User: The target is a BspA family leucine-rich repeat surface protein from Bacillariophyta.

Target sequence: MWDASSVVNMGHMFDGAPSFNQDISAWDTSSVTDINQMFCRAKSFDQDISACDTSSVTGMNGMFHGASSFNKDVSAWNASSVVGMNSMFKYASSFNQDIWAWDTSSVRRMSGEAPSIPGQNLRLS

Starting minibinder: MRYRIRFRYKKNGRWYPRIIEKYVSTDTKLSKELLKNKALGKLIVDGEIPPVLKYFIEIKSYEELPD

Predicted structure:
């Protein structure tokens, strides 16, 4: 177990890291609430992170914005606590996974363009 | 934006004995807390530590670089 204060917020960690593509699937994310822009412009990132615990995550804004190589199936993620998904997959040009099964009932806003999310319609306002 | 970050890190209660300097890029202005995230990410990206969450980062100083 690692420092819980460091685990809560992972925002921007690999933002702008074009060569990052290391396996982080074993990370304990059970207390993480903020992954906003974690892989923003991480152009080579394409690791299978489907096993990561997302049950406490509330912020996914821009998580894969510009992550042009990412195309792993994350449909098993628990999105029930997520409030923000603005631009989550914007410019994620390789992303082509079906995430329609996500529970998006807590999502308050989904602004910006997310054209690479097949079958998903979160435009409520 | 670019930041120059001077920091040290701790693993298993022991500090690495040197202050580390890294340069990081971001789309937006970052708080000190988010700069800790960037420092950890940069160590991993540069191969200086494995991709594990057992490291604690202490920012010693940082500055936003022009352009």

Every structure and binding outcome discussed here is computed rather than measured.

In the first round, how is the binder's Lys38Asn variant predicted to fare against the target compared with the starting design?

Advisor: It fares far better in the predictions and becomes the best design so far. Lys38, in the binder's first helix, rests against target His12 and hydrogen-bonds to the backbone of target Asp15. Asn38 hydrogen-bonds to the backbones of both, suggesting that a short amide suits this stretch of main chain. Binder Phe56 also gains contact with target Asp3, and binder Asp27 no longer sits near the like charge of target Asp15.

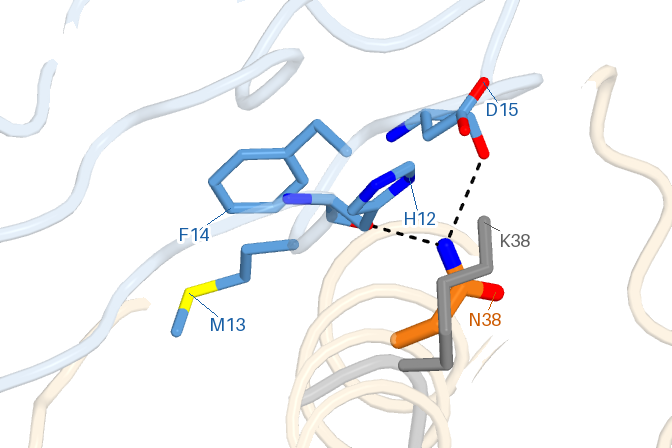
Lys38Asn is shown with the old side chain in gray, the new one in orange, and target His12, Met13, Phe14 and Asp15 in blue. The close-ups each come from a single predicted structure, whose polar contacts are dashed; some don't hold up in repeat predictions, and the text doesn't count them.

User: Is predicted binding preserved, improved or reduced when Lys54Ser is added?

Advisor: Predicted binding is improved, so the mutation is carried forward. Lys54, in a binder loop, leans on target Trp2, whereas Ser54 has no lasting contact with the target. Its neighbor Leu53 now reaches target Val7, so the smaller side chain may help the loop settle.

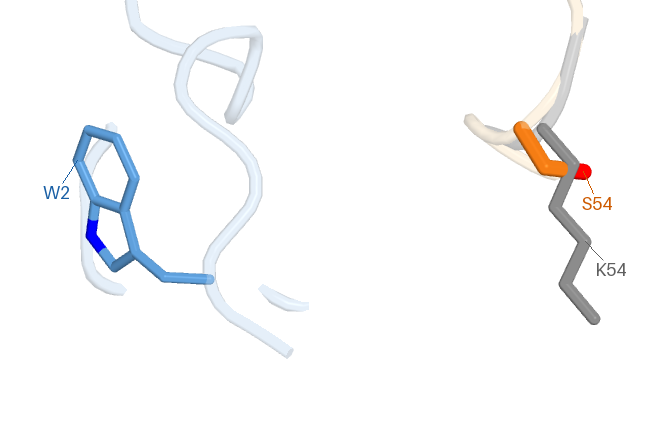
Lys54Ser is shown beside target Trp2.

User: Would Val52Arg tighten or loosen the modelled grip on the target?

Advisor: It is predicted to loosen it, so Val52 stays. Either side chain at this loop position only grazes target Trp27, but with arginine, binder Leu53 loses target Val7. The long, positive side chain may disturb the loop.

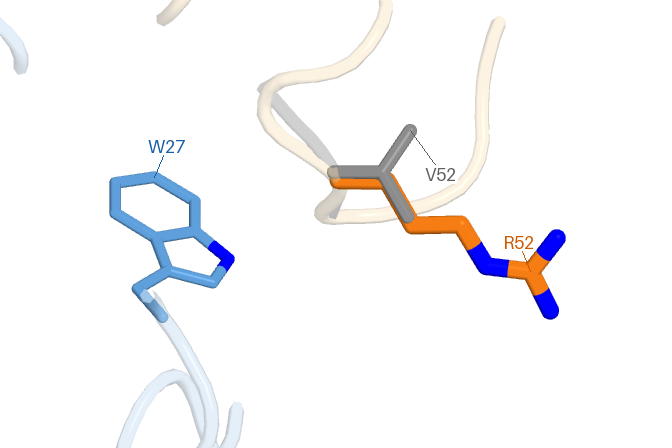
Val52Arg is shown beside target Trp27.

User: How does Lys42Tyr fare compared with the best design so far?

Advisor: It is predicted to fare far worse and is dropped. Lys42, in the binder's helix, only brushes target Asp15 and Gly16, yet the tyrosine variant cannot be placed reliably on the target. The ring may not fit, or the positive charge may matter near Asp15, but such faint contacts do not settle the cause.

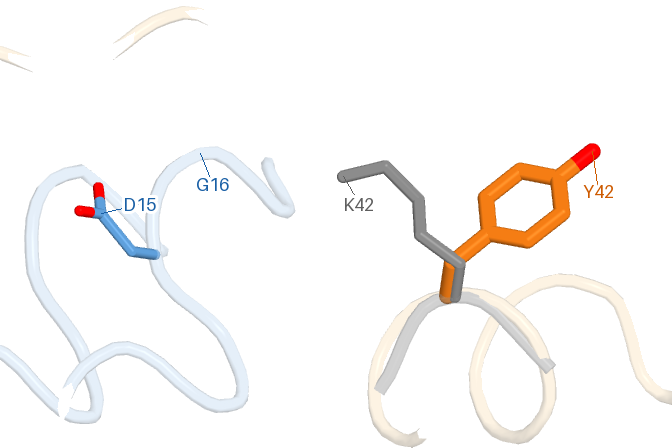
Lys42Tyr is shown with target Asp15 and Gly16.

User: Is binding expected to be preserved, improved or reduced following Leu34Asn?

Advisor: It is expected to be preserved, and with no clear gain, Leu34 stays. This helix leucine lies against target Gly11 and His12, while asparagine touches only His12. Apparently neither the Gly11 contact nor a hydrophobic side chain is essential here.

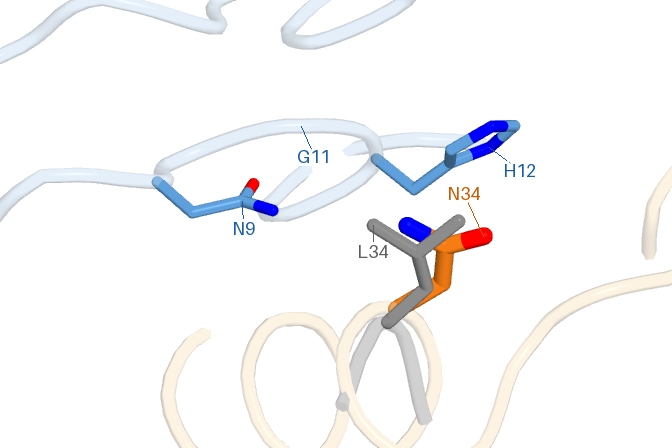
Leu34Asn is shown with target Asn9, Gly11 and His12.

User: Would Leu30Asn/Asn38His/Leu53Gln tighten or loosen the grip?

Advisor: Loosen it greatly, by prediction, and none of these is kept. In the best design so far, binder Leu30 touches target His12, binder Asn38 bonds to the target backbone, and binder Leu53 nestles against target Val7, Met10 and Trp27. The variant has no dependable placement. Making both leucines polar while replacing the amide could undermine all these sites, but no single mutation can be blamed.

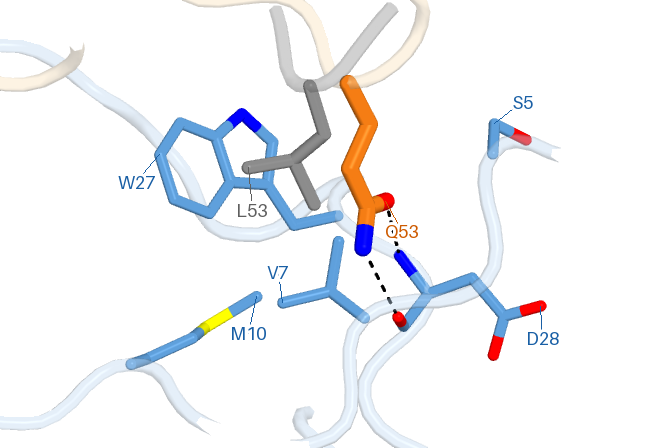
Leu53Gln is shown with target Ser5, Val7, Met10, Trp27 and Asp28.

User: How does Ser25Thr/Leu34Phe/Lys42Tyr fare against the best design so far?

Advisor: Far worse in the predictions, so it is set aside. Beforehand, the backbone of Ser25, in the binder's second strand, hydrogen-bonds to target Arg41, binder Leu34 meets target Gly11 and His12, and binder Lys42 skims the surface. The variant's position is too uncertain to describe new contacts. Lys42Tyr does similar harm alone, so this round says little about the other two mutations.

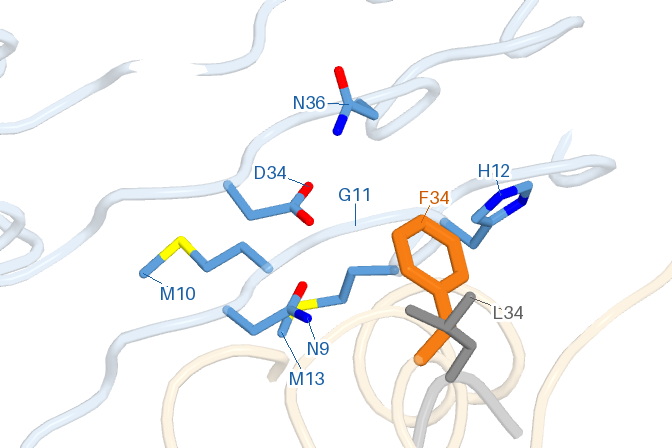
Leu34Phe is shown, with the variant laid onto the earlier design's pose, near target residues including Gly11, His12, Asp34 and Asn36.

User: Does Val52Asp preserve, improve or reduce predicted binding?

Advisor: Predicted binding is preserved, and Val52 is retained. Aspartate, like valine, hardly reaches target Trp27, though binder Pro51 now rests on that residue. Position 52 evidently need not be hydrophobic, so arginine's drawback may be its size or positive charge.

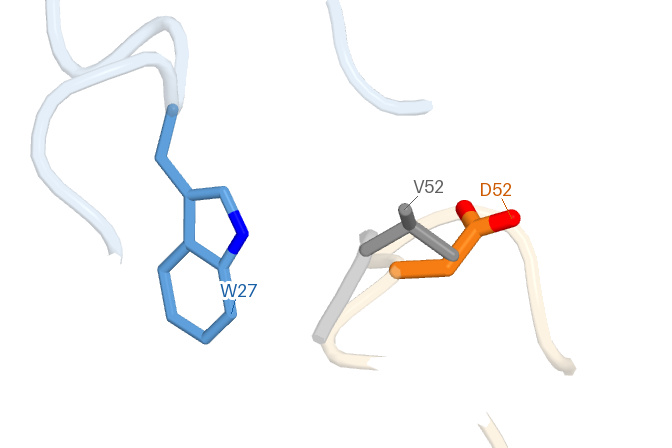
Val52Asp is shown beside target Trp27.

User: Would Pro51Ala tighten or loosen the grip?

Advisor: Neither, the predictions suggest, so it is not adopted. Both residues hydrogen-bond to target Trp27 through the binder's loop backbone, which may be why the proline ring is dispensable. Binder Leu53 loses target Val7 without evident cost, so that contact alone cannot explain the earlier outcomes.

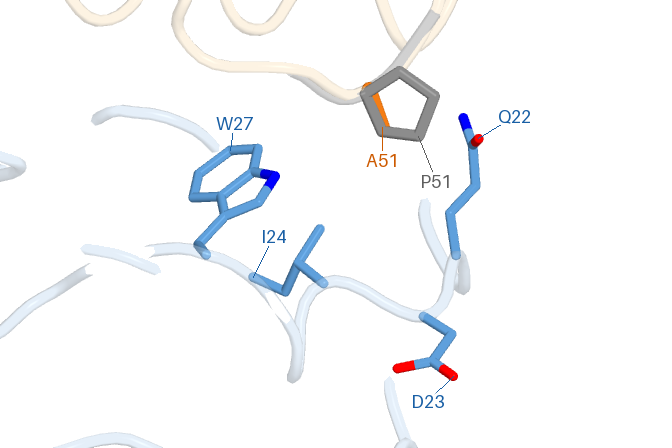
Pro51Ala is shown with target Gln22, Asp23, Ile24 and Trp27.

User: How does the Leu34Glu variant fare?

Advisor: It is predicted to fare worse than the best design so far, which stands. Glutamate keeps leucine's contact with target His12, loses target Gly11, and brings a negative charge near the target's own Asp34. Since neutral asparagine is tolerated, repulsion is a plausible cause.

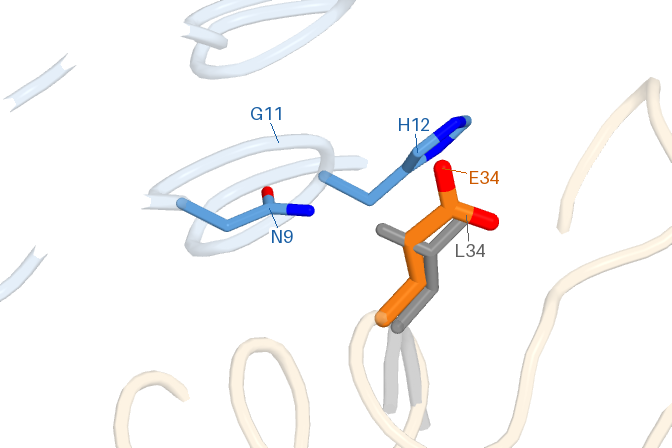
Leu34Glu is shown with target Asn9, Gly11 and His12.

User: Is binding preserved, improved or reduced following Glu33Tyr?

Advisor: Computed binding is sharply reduced, so Glu33 stays. This helix glutamate both touches and hydrogen-bonds to target Asn9, whereas tyrosine only touches it. Binder Asn37 also loses its bond to the Asn9 side chain, and binder Val45 and Leu53 lose target Phe14 and Val7, respectively. The polar link may help align the wider interface.

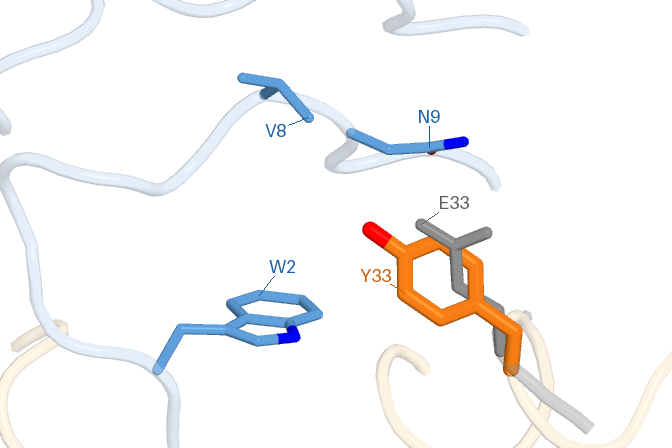
Glu33Tyr is shown with target Trp2, Val8 and Asn9.

User: Would Leu53Val tighten or loosen the hold on the target?

Advisor: It loosens the modelled hold considerably and is dropped. Leucine fits against target Val7, Met10 and Trp27. Valine keeps Val7 and Trp27 and picks up target Ala4 and Met13, but loses Met10. This hydrophobic patch seems to prefer leucine's reach and shape, and the new contacts do not compensate.

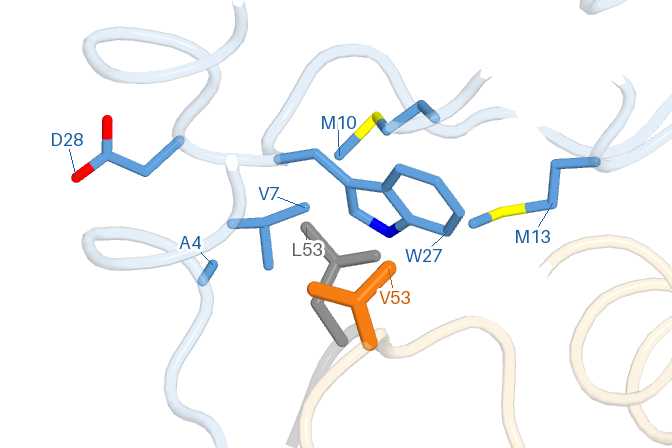
Leu53Val is shown with target Ala4, Val7, Met10, Met13, Trp27 and Asp28.

User: How does Leu34Val compare with the best design so far?

Advisor: It is predicted to fare far worse, so leucine remains. Valine keeps target His12 and loses target Gly11, just as the tolerated asparagine does, so the contacts do not explain the result. Valine branches right beside the backbone, which may be awkward at this point in the helix.

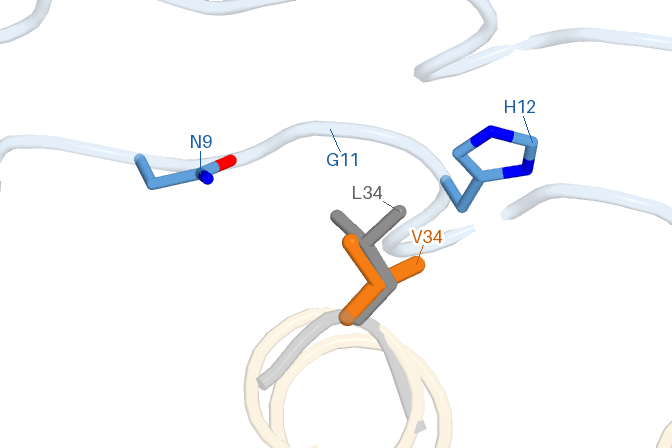
Leu34Val is shown with target Asn9, Gly11 and His12.

User: Does Asn37Gln leave binding preserved, improved or reduced?

Advisor: Greatly reduced, according to the predictions, so Asn37 is kept. From the binder's helix, it hydrogen-bonds to the backbones of target Asn9 and Gly11 and to the Asn9 side chain, and it touches target Met10. With glutamine, no trustworthy arrangement emerges. The amide is the same, so the extra methylene probably spoils the bonding geometry.

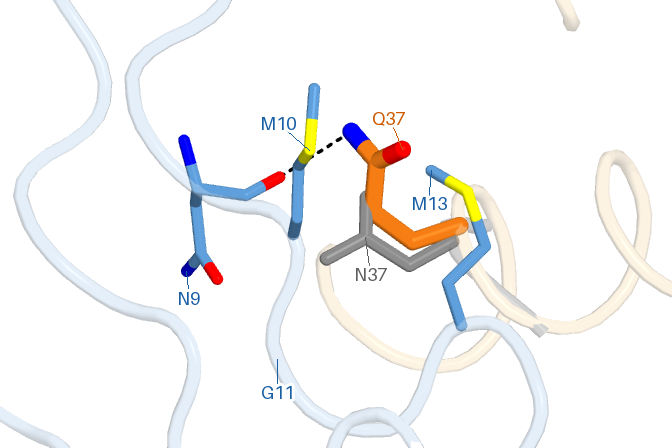
Asn37Gln is shown with target Asn9, Met10, Gly11 and Met13.

User: Would Leu30Thr tighten or loosen the grip?

Advisor: The predicted grip is much looser, and the mutation is discarded. Leu30, in a binder loop, rests on target His12, while threonine finds no stable partner. Hydrogen bonds also vanish from binder Ser25 to target Arg41, and from binder Thr26 and Asn38 to target Asp15. Binder Asp27 instead engages target Asp15 and Cys40, suggesting that the loop shifts without leucine to anchor it.

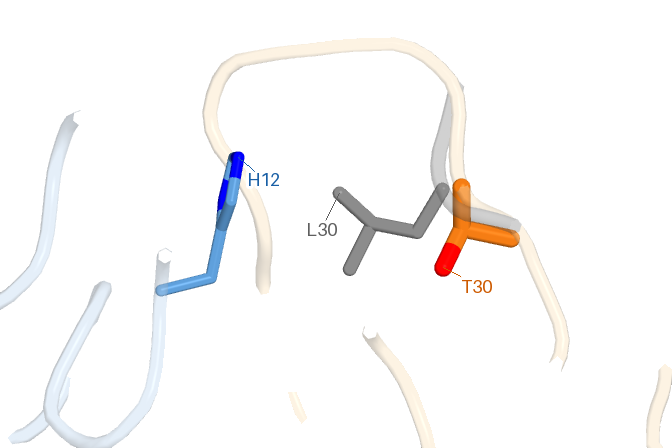
Leu30Thr is shown beside target His12.

User: How does Ser25Asp/Asp27Met/Pro51Asn fare against the target?

Advisor: It is predicted to fare better and becomes the best design so far. Binder Asp25 keeps serine's backbone hydrogen bond to target Arg41 and adds a salt bridge to it. Binder Met27 gives up aspartate's salt bridge to that arginine, but still lies against it and also reaches target His65. Binder Asn51 keeps proline's backbone bond to target Trp27 and adds hydrogen bonds to target Gln22 and the backbone of target Asp23. Binder Thr26 loses its bond to target Asp15.

The relocated charge, wider packing and new amide could each help, but this round does not separate them.

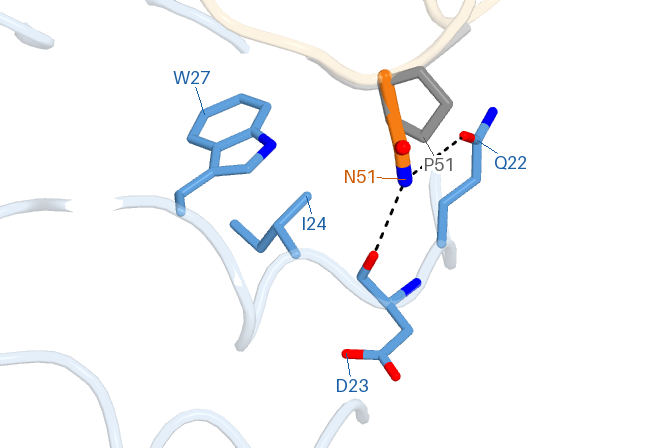
Pro51Asn is shown with target Gln22, Asp23, Ile24 and Trp27.

User: Is binding preserved, improved or reduced following Leu30Phe?

Advisor: Predicted binding is strongly reduced, so Leu30 stays. Phenylalanine still touches target His12, but binder Leu34 loses target Gly11, a loss tolerated earlier. The contacts thus leave the drop unexplained, though together with threonine, it suggests a site fitted to leucine's size and shape.

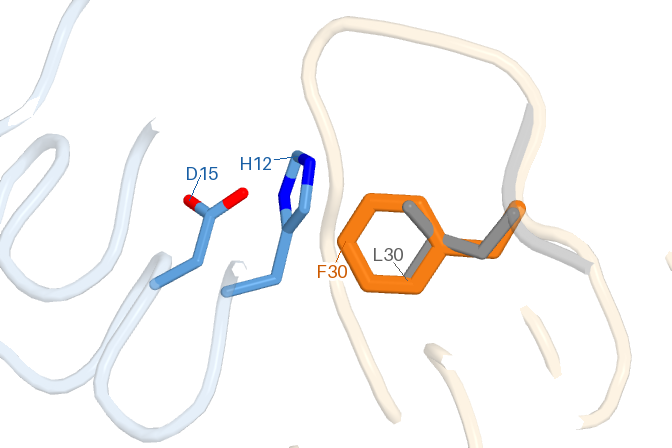
Leu30Phe is shown with target His12 and Asp15.

User: Which design is best overall?

Advisor: The one carrying Ser25Asp/Asp27Met/Lys38Asn/Pro51Asn/Lys54Ser. It is predicted to fare far better than the starting design, and its interface is modelled with confidence.

Final sequence: MRYRIRFRYKKNGRWYPRIIEKYVDTMTKLSKELLKNNALGKLIVDGEIPNVLSYFIEIKSYEELPD

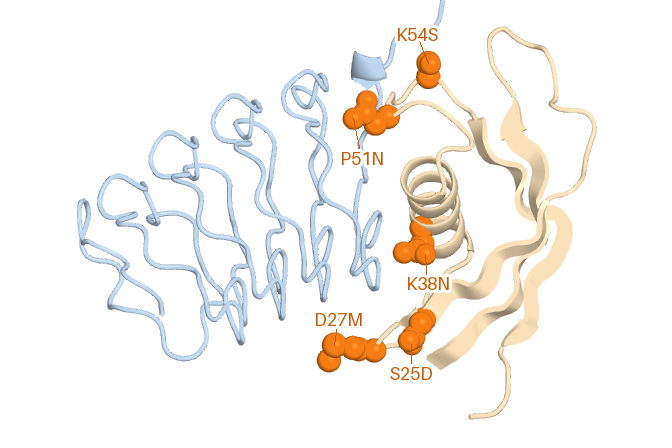
The whole final complex is shown with the target in pale blue, the binder in pale orange, and side chains that differ from the start as orange spheres.

User: What does this target want from a binder?

Advisor: The predictions favor short amides at binder positions 37 and 38, bonding to the target backbone at Asn9, Gly11, His12 and Asp15. They favor leucine at binder position 30, against target His12, and at 53, against target Val7, Met10 and Trp27. Binder Leu40, Ile44, Val45 and Phe56 extend the hydrophobic contact over target Met13, Phe14, Phe20, Trp27 and Trp2, although no round varies them.

They also favor serine over lysine at binder position 54 and, as a set, binder Asp25 and Met27 beside target Arg41 with binder Asn51 beside target Gln22 and Asp23. Binder position 34 accepts leucine or asparagine, and 52 accepts valine or aspartate.

On the binder, the predictions argue against threonine or phenylalanine at 30, tyrosine in place of Glu33 or Lys42, glutamate or valine at 34, and arginine at 52. Even the conservative Asn37Gln and Leu53Val carry large predicted costs, so side-chain length and shape appear to matter here as much as chemical class.